# Shaping a helical minibinder against a bacterial solute-binding protein

The target is a solute-binding protein of family 3 from Gammaproteobacteria, and the sequence used here may be just one domain of it. The binding site lies largely on helices near its C-terminus, with neighboring strands and loops, and mixes acidic side chains with tyrosines and prolines.

Target sequence: MNFTRSAFLRIFTALVCLAGSYSSQAIAQPDLKIITEDWAPYNYEEDKVVKGLSTEIVQAIMDELGEHYPIHIYPGPRGDRMLDTEPNIMYFSIFRTPEREEKYKWIGPISDQAIYFYKHKDNPKSYKTVDDIKQASLVSVPYKGLVTDQVEAQGITNVIRLQSRERQLAMLFKDRAELAVNTSPLGVAYYLKQMGKSADSLVQTEVKLLEFPLYIACSKEIPDSAIERWQEALERVQASDNYANIYNKYPFLMDPH

The binder has 63 residues and two helices.

Starting binder: SSYRYFEEMFAIRIRLYRILYQRYRQARAEAEKTGGTPEQVRQIREQFRRQRREVDRAFFFAR

In silico complex, binder last:
């Protein structure tokens, strides 16, 4: 074996090793922290496993990427502080508001949250259509805003308008209104807690007024290339049978019992 | 009636997502095969994203 053959083999081997090493290092991303809050049926913990509609969509994104990060649930204020102060946060099931628009990078919409008409748990009536809502004695609604505008657009006129969301829900406990509609399930759960009521004291009807899109809010320090890979993976998921299949698991979680 | 309306609108939205994604994939693949620049591919992606936002606006915010 002359010197030129030996040198050629060593150079060729070194180039292959360097290319392999470079490609592996270029693919790796630093430790992302994927977080959310407790909001069934979108995100919740059961037997120390995070589940839910939005959770499964985020997991499907990670499957498309071949990247798998644990998902953690935190209280909303803690999650917000982490998102504002830590460089590697992806916080999903978040409303994209004008106040937040410039603070974060965004992936989405990944899912949506629905606004339902609510009844007191002791109300035995079943509501399945807007016509059933129109026949109710009184519906408690916000004084103004998107929810009230949509109530009017549906032709629902049997309303009482109140400025306080707590008072709107309180009407159901005082038997002053038959139904209420004012916020998302997370919002209803929050106000029930503020009122000292159990989460099961009000029940969603089958009647949905609105859907709101939900996003992943991301730390500004996350590279735009990572945001773009996640957005493209989401778009692939949403164009697949998998997205519809995930949604089909949860239609009864939107329905009252 | 409102229940059926929301279910039907979801099905239409998903169908539109698939159509737009298929068109995007076809346009991107053609640009890549014919030597399209990264800028041309980015413009194809951004057009797809604008069309997606139009679908989202029609289903989430216009109601």
């Amino acid at each position: 074996m002359n010197f030129t053959r030996s040198a050629f083999l060593r150079i060729f081997t070194a180039l292959v090793c360097l290319a392999g090493s470079y490609s592996s290092q270029a693919i790796a991303q630093p430790d992302l922290k994927i977080i959310t809050e407790d909001w069934a049926p979108y995100n919740y913990e059961e037997d120390k496993v995070v589940k839910g509609l939005s959770t499964e969509i985020v997991q499907a994104i990670m499957d498309e990427l071949g990247e798998h990060y644990p998902i953690h649930i935190y209280p909303g204020p803690r999650g917000d502080r982490m998102l504002d102060t830590e460089p590697n946060i992806m916080y999903f099931s978040i409303f994209r508001t004008p106040e937040r628009e410039e603070k974060y990078k965004w992936i989405g919409p990944i899912s949506d949250q629905a606004i339902y008409f609510y009844k007191h748990k002791d109300n035995p009536k079943s509501y399945k259509t807007v016509d059933d809502i129109k026949q109710a004695s009184l519906v408690s609604v916000p004084y103004k805003g998107l929810v009230t505008d949509q109530v009017e657009a549906q032709g629902i006129t049997n309303v009482i308008r109140l400025q306080s969301r707590e008072r709107q829900l309180a009407m159901l406990f005082k038997d002053r209104a038959e139904l209420a509609v004012n916020t998302s399930p997370l919002g209803v759960a929050y106000y029930l807690k503020q009122m000292g009521k159990s989460a099961d004291s009000l029940v969603q009807t089958e009647v949905k007024l609105l859907e709101f899109p939900l996003y992943i809010a991301c730390s500004k320090e996350i590279p735009d290339s990572a945001i773009e890979r996640w957005q493209e993976a989401l778009e692939r998921v949403q164009a697949s049978d998998n997205y519809a299949n995930i949604y089909n698991k949860y239609p009864f979680l939107m329905d009252p019992h | 009636s409102s229940y059926r309306y929301f279910e039907e609108m979801f099905a239409i939205r998903i169908r539109l997502y698939r159509i737009l994604y298929q068109r995007y994939r076809q346009a991107r693949a053609e640009a890549e095969k014919t030597g399209g620049t990264p800028e041309q591919v980015r413009q194809i992606r951004e057009q797809f994203r604008r069309q997606r936002r139009e679908v989202d606006r029609a289903f989430f915010f216009a109601r």

All the complexes here are predicted structures, and every effect on binding is computed from them rather than measured. Each step makes its substitutions in the parent sequence, meaning the best binder so far. Substitutions are always in the binder, and they come in pairs, so their individual effects remain a matter of inference.

Step 1. Here's the takeaway for Phe10→Glu/Arg18→Lys: predicted binding deteriorates sharply. In the parent's first helix, Phe10 rests against the target's Tyr243 and Tyr247, while Arg18 forms a salt bridge with its Asp241 and hydrogen bonds to the backbone of Ala239 and Ser240. The variant has no reliable placement on the target. Glutamate puts a charge against aromatic rings, and lysine keeps arginine's charge without its broad hydrogen-bonding group, so either could be responsible.

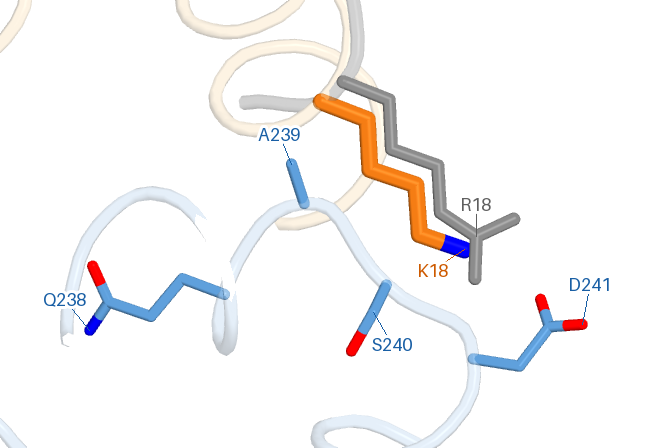
Arg18→Lys beside target residues Gln238 to Asp241, with the old side chain in gray, the new one in orange and the target's residues in blue. In every panel, a dashed line is a polar contact in that particular model; the text counts only contacts that most of the models share.

Step 2. Tyr21→Asp/Arg28→Gln seems to diminish predicted affinity greatly. Tyr21 lies across the target's Glu235, Arg236 and Ala239, whereas Arg28, farther along the first helix, only grazes its Glu232. No dependable complex emerges. A plausible cause is that the short aspartate gives up the ring's surface and brings negative charge close to the target's Glu235.

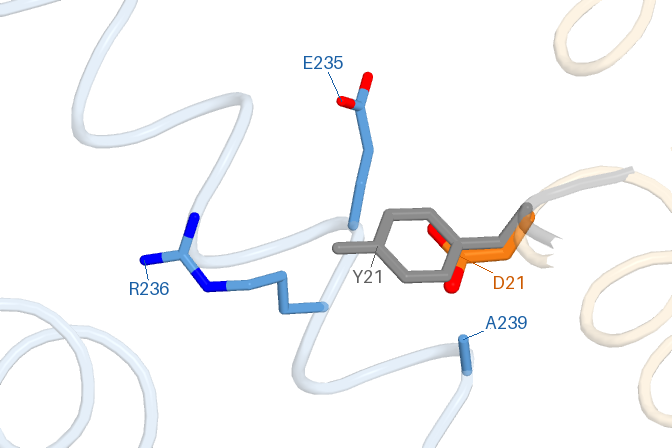
Tyr21→Asp near the target's Glu235, Arg236 and Ala239.

Step 3. Arg13→Phe/Phe61→Trp, compared with the parent sequence, is predicted to reduce affinity severely. Arg13 pairs with the target's Asp112, and Phe61, near the end of the second helix, leans on its Pro213. The variant finds no convincing binding position. Phenylalanine cannot replace a salt bridge, and the bulkier tryptophan may fit poorly too.

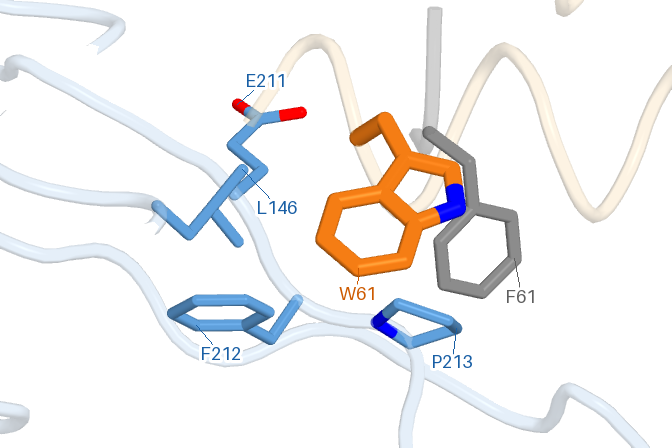
Phe61→Trp with the target's Leu146, Glu211, Phe212 and Pro213.

Step 4. The Phe6→Trp/Phe60→Arg variant is predicted to bind more strongly than the parent sequence. Phe6 has no consistent partner, but tryptophan at this position reaches the target's Met254. On the second helix, Phe60 sits against the target's Asp112 and Pro213; the new arginine keeps the Pro213 contact and trades Asp112 for Glu211. The binder's Phe61 also moves from the target's Pro213 to its Lys208. A larger ring offers more surface, and a positive side chain should suit these acidic surroundings, though neither can be credited alone. Both substitutions are carried forward.

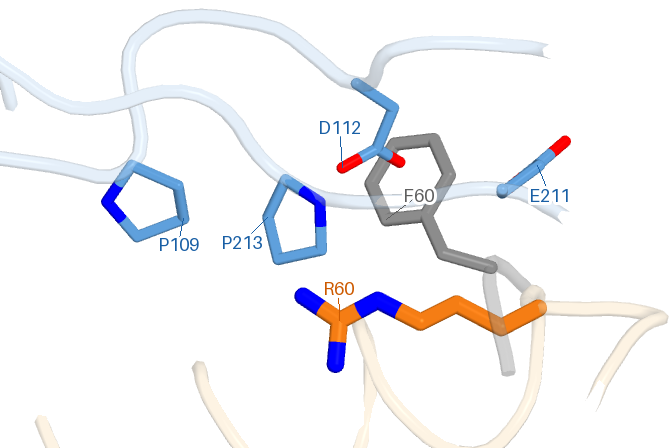
Phe60→Arg among the target's Pro109, Asp112, Glu211 and Pro213.

Step 5. Given Arg49→Glu/Ala62→Asn, the model would expect greatly diminished binding. Arg49, on the second helix, makes salt bridges to the target's Glu228 and Glu235, while Ala62 only brushes its Glu211. The variant's placement is uncertain. Reversing a charge between two glutamates probably turns attraction into repulsion.

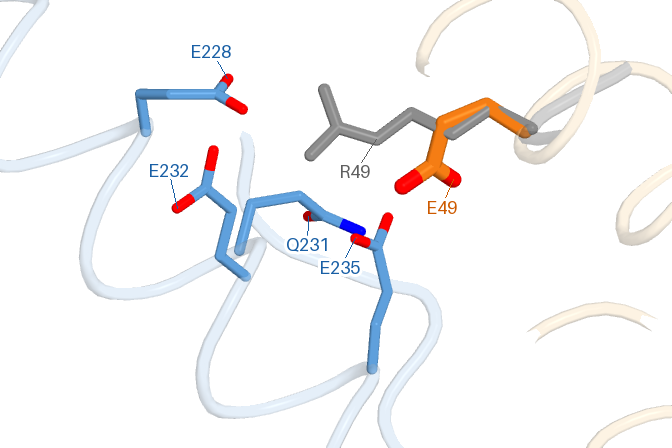
Arg49→Glu facing the target's Glu228, Gln231, Glu232 and Glu235.

Step 6. With Tyr24→Ser/Phe59→Glu, the takeaway is that predicted binding falls steeply. Tyr24 hardly reaches the target's Glu232, and Phe59 has no lasting contact with the target, yet the variant fails to dock convincingly. The contacts don't explain this. The two rings might support the binder's own structure, but that is a guess.

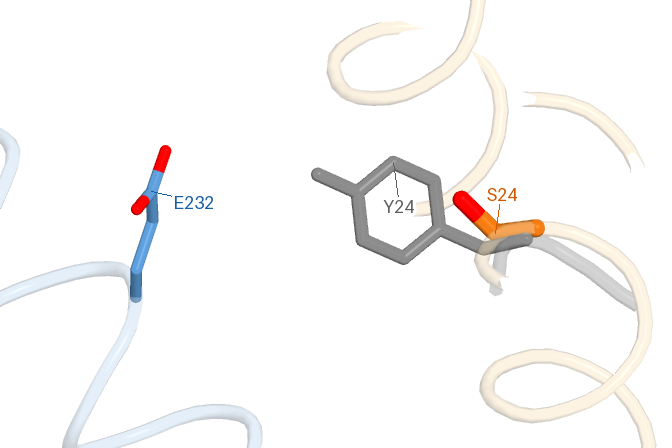
Tyr24→Ser near the target's Glu232.

Step 7. Phe10→Tyr/Arg18→Tyr appears to cut modelled affinity drastically. In this parent, Phe10 still meets the target's Tyr243 and Tyr247, and Arg18 still pairs with its Asp241. No trustworthy arrangement is found for the variant. Tyrosine at binder position 18 cannot form that salt bridge, and the added hydroxyl at position 10 may be awkward in a close aromatic fit. The same two positions change in step 1, so their roles remain entangled.

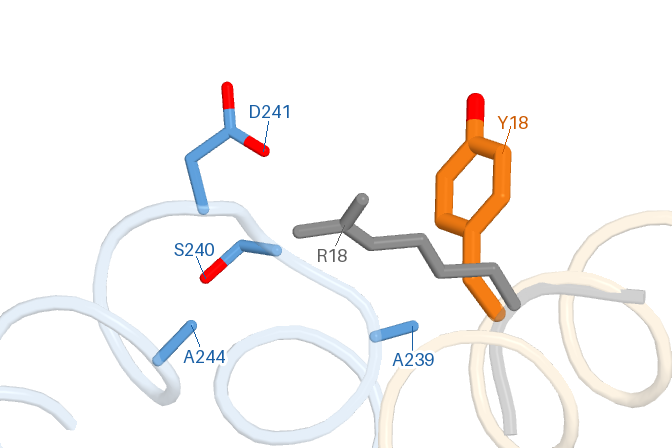
Arg18→Tyr beside the target's Ala239, Ser240, Asp241 and Ala244.

Step 8. Relative to the parent sequence, Tyr21→Gln/Arg28→Pro is predicted to lower affinity by a wide margin. Tyr21 covers the target's Arg236 and Ala239, and Arg28 remains at the edge of the interface. The variant has no well-defined bound position. Glutamine is neutral, so this result and step 2 together suggest that losing the ring matters beyond any charge effect. However, proline can disrupt a helix, and both steps also remove Arg28.

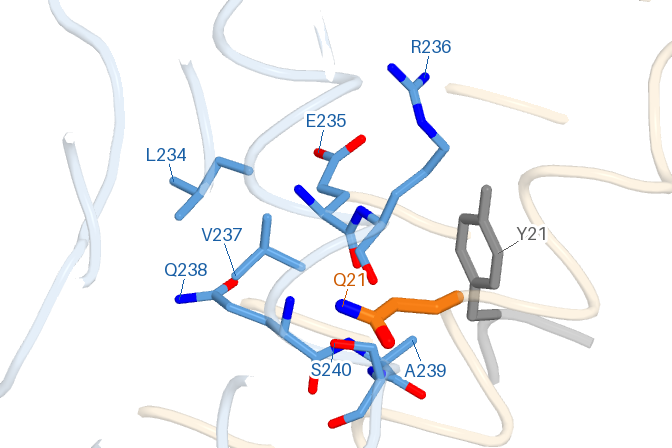
Tyr21→Gln along target residues Leu234 to Ser240.

Step 9. For the Arg45→Met/Phe59→Leu variant, computed binding is far weaker than that of the parent sequence. Arg45, on the second helix, forms a salt bridge with the target's Glu228, while Phe59 sits outside the steady interface. The predicted placement is unreliable. Methionine is long and flexible but uncharged, which points to the lost ion pair, although Phe59 is also replaced in the large drop of step 6.

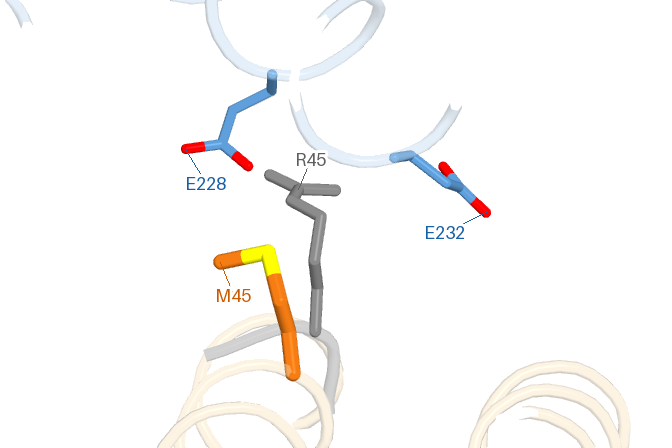
Arg45→Met near the target's Glu228 and Glu232.

Step 10. Given Tyr3→Glu/Phe10→Glu, the expectation is much poorer binding. Tyr3 touches the target's Asp255 in the starting design but has no regular partner in this parent. Phe10 again loses the ring that meets the target's Tyr243 and Tyr247, and no credible complex results. Phe10→Glu is shared with step 1, which strengthens the suspicion that this aromatic patch does not welcome a charge.

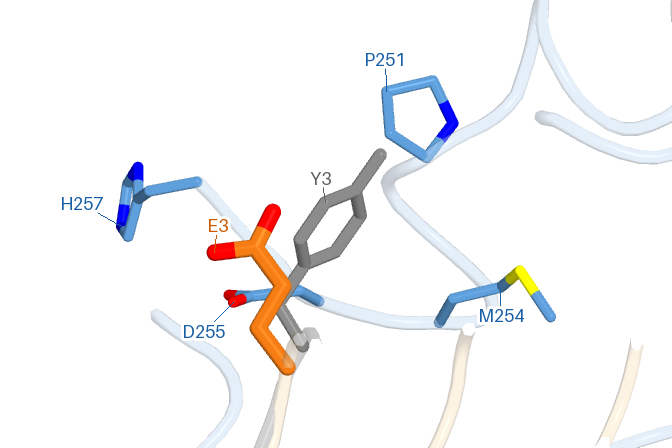
Tyr3→Glu near the target's Pro251, Met254, Asp255 and His257.

Step 11. The takeaway for Arg49→Tyr/Ala62→Gly is that predicted binding deteriorates badly. Tyrosine cannot reproduce the salt bridges from Arg49 to the target's Glu228 and Glu235, and the variant settles into no clear binding position. Removing the arginine may therefore be costly even without reversing its charge. Glycine could also loosen the end of the second helix, where Ala62 has only a glancing contact with the target.

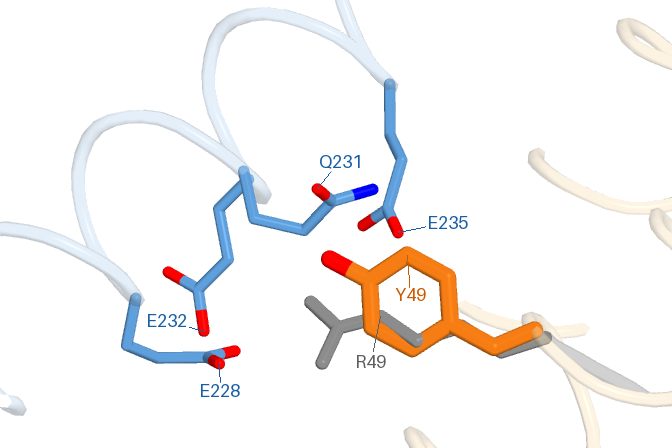
Arg49→Tyr facing the target's Glu228, Gln231, Glu232 and Glu235.

Step 12. Arg49→Lys/Arg63→Glu seems to diminish computed affinity greatly. Lys49 only skims the target's Glu228, and both of the arginine's salt bridges disappear. At the binder's tail, Glu63 loses the faint contact Arg63 has with the target's Gln154. The binder shifts, and its Arg45 picks up a salt bridge to the target's Glu235, evidently without making up the loss. Taken with steps 5 and 11, this suggests that position 49 needs arginine's reach and forked tip as well as its charge.

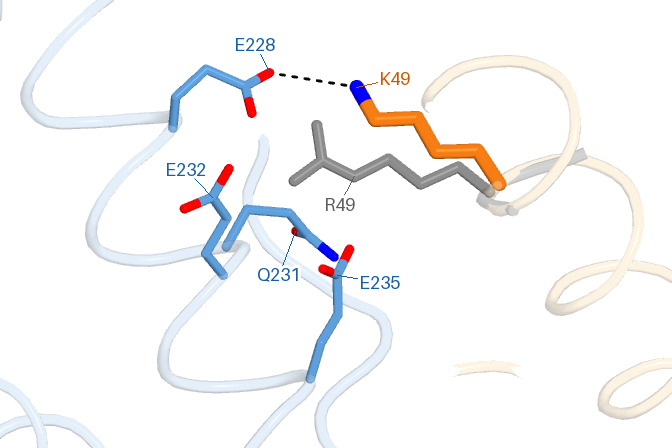
Arg49→Lys with the target's Glu228, Gln231, Glu232 and Glu235.

Step 13. Glu7→Leu/Ala11→Gln, compared with the parent sequence, is predicted to enhance affinity. Glu7 scarcely meets the target's Met254, and Ala11 has no stable contact. Now Leu7 nestles against the target's Tyr247, Asn248 and Pro251, and Gln11, one helical turn away, hydrogen bonds to that same Asn248. The binder repositions, bringing its Tyr3 against the target's Pro185 and Leu186 and into a hydrogen bond with the backbone of Tyr247. Binder residues Arg49 and Phe61 give up packing on the target's Glu235 and Lys208, respectively. The gain plausibly comes from matching a nonpolar side chain to ring surfaces and an amide to an amide, which seats the start of the first helix better. Both substitutions join the parent sequence.

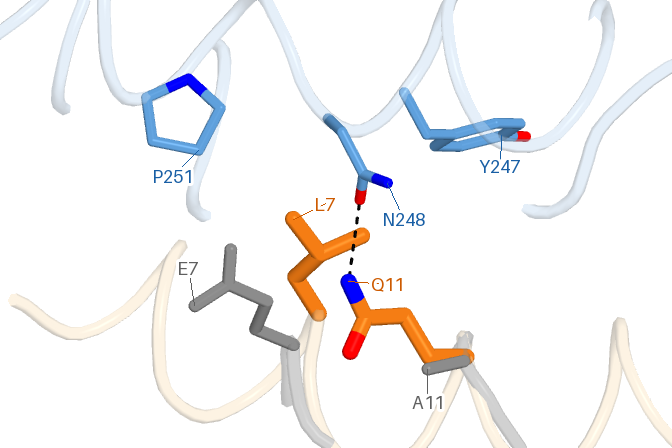
Glu7→Leu/Ala11→Gln against the target's Tyr247, Asn248 and Pro251.

Step 14. The Arg13→Lys/Arg60→His variant has weaker predicted binding than the parent sequence. Here Arg13 forms salt bridges with the target's Asp112 and Glu211, and lysine keeps only the first. Arg60 also pairs with Asp112 and lies against Glu211 and Pro213. His60 hydrogen bonds to both acids and preserves a backbone hydrogen bond to the target's Lys208, but loses the salt bridge and the Pro213 contact. Elsewhere, the binder's Tyr17 gains contact with the target's Gln238, while its Ile14 leaves Ala244. Hydrogen bonds from a mostly neutral histidine probably compensate only partly for the lost charge pairing.

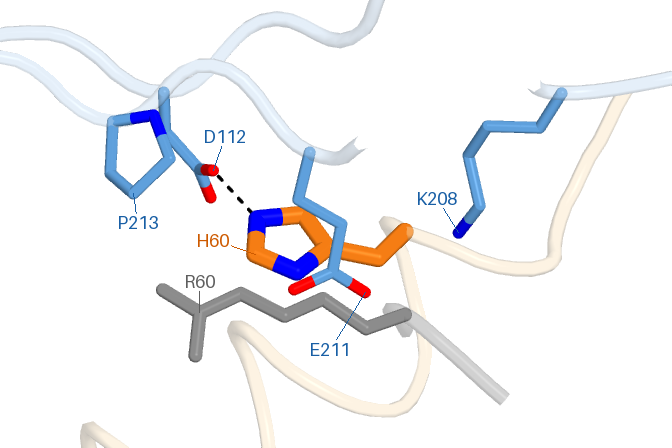
Arg60→His among the target's Asp112, Lys208, Glu211 and Pro213.

Step 15. Given Arg45→Lys/Phe61→Ala, the model would expect essentially unaltered binding. Lys45 keeps the salt bridge to the target's Glu228 and adds one to its Glu232. Neither Phe61 nor its replacement has a steady contact in this arrangement. At the other end of the interface, the binder's Ser2 loses a hydrogen bond to the backbone of the target's Gln204, and its Trp6 loses contact with Pro185. Alongside step 9, this suggests that position 45 mainly needs a positive charge. With no clear gain, the parent sequence stays.

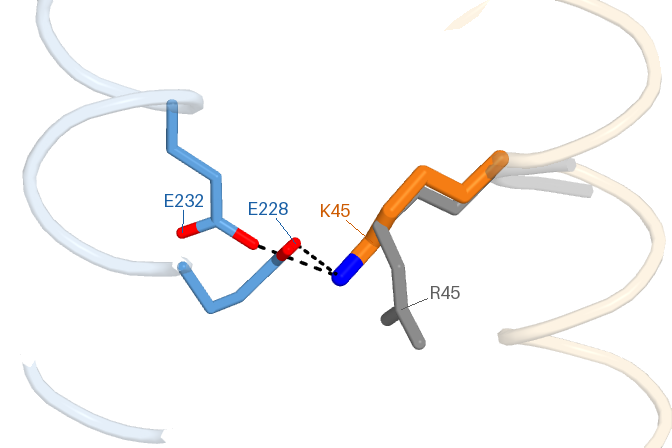
Arg45→Lys beside the target's Glu228 and Glu232.

Step 16. For Tyr3→Gly/Arg28→Gly, the takeaway is a heavy loss of predicted binding. Tyr3 now fits among the target's Pro185, Leu186, Tyr250 and Pro251 and hydrogen bonds to the backbone of Tyr247. Glycine retains none of this, and the binder's Leu7 also loses its hold on the target's Tyr247, Asn248 and Pro251. Gly28 drops a marginal contact with the target's Glu232, while the binder's Arg49 regains packing on Glu235. Tyr3 appears to anchor this end of the helix, though the glycines may also weaken the helix itself.

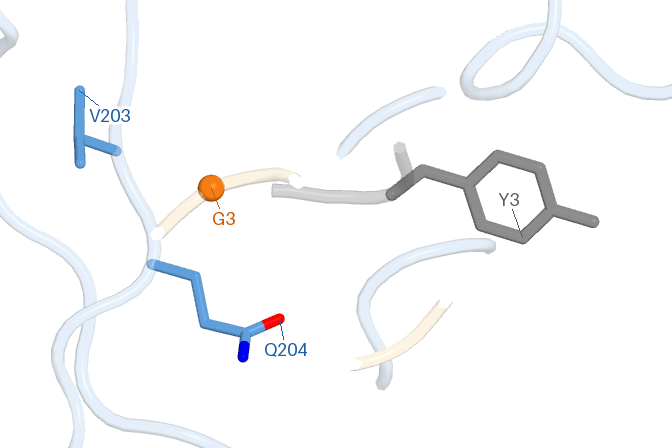
Tyr3→Gly with the target's Val203 and Gln204.

Step 17. Tyr3→Trp/Arg18→His looks set to diminish predicted affinity severely. Tryptophan is aromatic, but it is larger than Tyr3 and lacks the hydroxyl, so it may not suit the niche by the target's Pro185 and Tyr250. Histidine is shorter than Arg18 and unlikely to maintain the salt bridge to the target's Asp241. The variant cannot be placed with any certainty, leaving both explanations open.

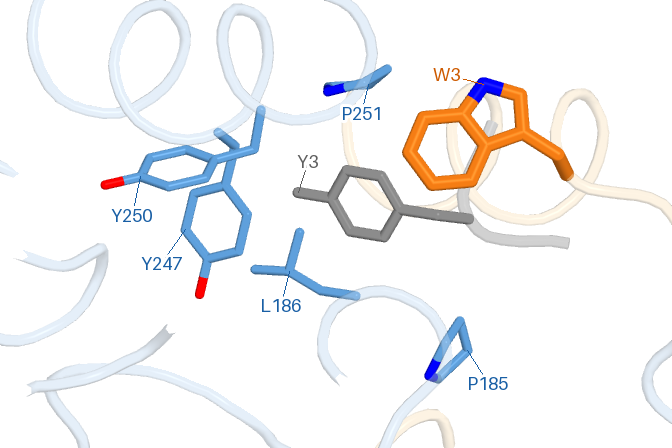
Tyr3→Trp among the target's Pro185, Leu186, Tyr247, Tyr250 and Pro251.

Step 18. Against the parent sequence, Ser1→Tyr/Arg13→Ser is predicted to reduce affinity dramatically. Ser1, at the binder's tip, lightly touches the target's Ala199 and Asp200, while Arg13 bridges its Asp112 and Glu211. No dependable complex is found. Serine is too short and lacks the charge for those bridges, although the new terminal ring may contribute. The milder loss with lysine in step 14, compared with serine here and phenylalanine in step 3, fits a need for positive charge at binder position 13.

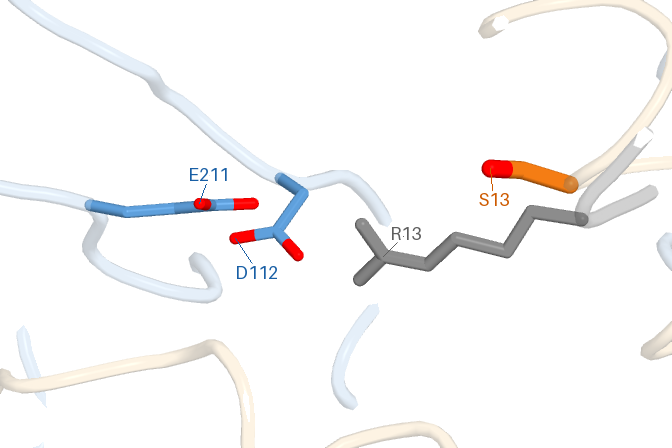
Arg13→Ser near the target's Asp112 and Glu211.

The best design overall is the one from step 13, carrying Phe6→Trp/Glu7→Leu/Ala11→Gln/Phe60→Arg. It is predicted to bind far better than the starting binder, and its interface is modelled with confidence.

Final binder: SSYRYWLEMFQIRIRLYRILYQRYRQARAEAEKTGGTPEQVRQIREQFRRQRREVDRAFRFAR

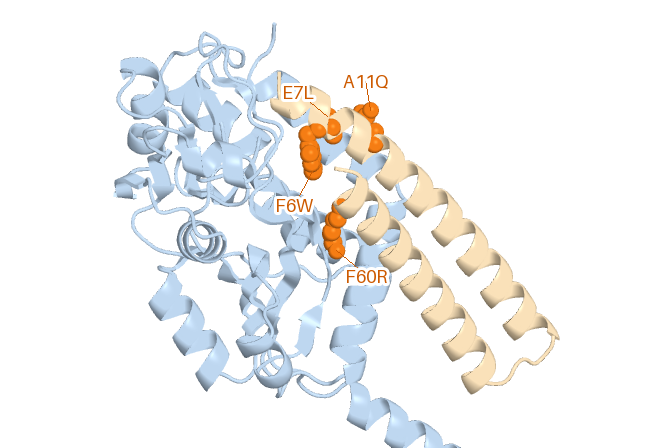
The whole final complex, with the target in pale blue, the binder in pale orange and the side chains that differ from the start as orange spheres.

So what does this target want? The predictions favor a first helix that presents aromatic and nonpolar side chains to the surface around the target's Pro185, Tyr243, Tyr247 and Pro251. In the binder, that means tyrosine at position 3, tryptophan at 6, leucine at 7, phenylalanine at 10 and isoleucine at 14. Glutamine at binder position 11 supplies a hydrogen bond to the target's Asn248, and tyrosine at 21 covers its Glu235, Arg236 and Ala239.

Along the rest of the interface, the predictions favor positive charges facing the target's acids. The binder's Arg13 and Arg60 meet Asp112 and Glu211, its Arg18 meets Asp241, and its Arg49 spans Glu228 and Glu235. Arginine is the preferred choice at these positions, while binder position 45 appears to accept lysine as well, and position 61 seems able to do without its ring in the final arrangement.

The predictions argue against putting acids in place of the interface rings, removing or reversing the paired positive charges, and introducing glycine or proline into the helices. Even conservative swaps deserve caution, as does replacing the binder's Tyr24 or Phe59, which may matter despite making little contact with the target.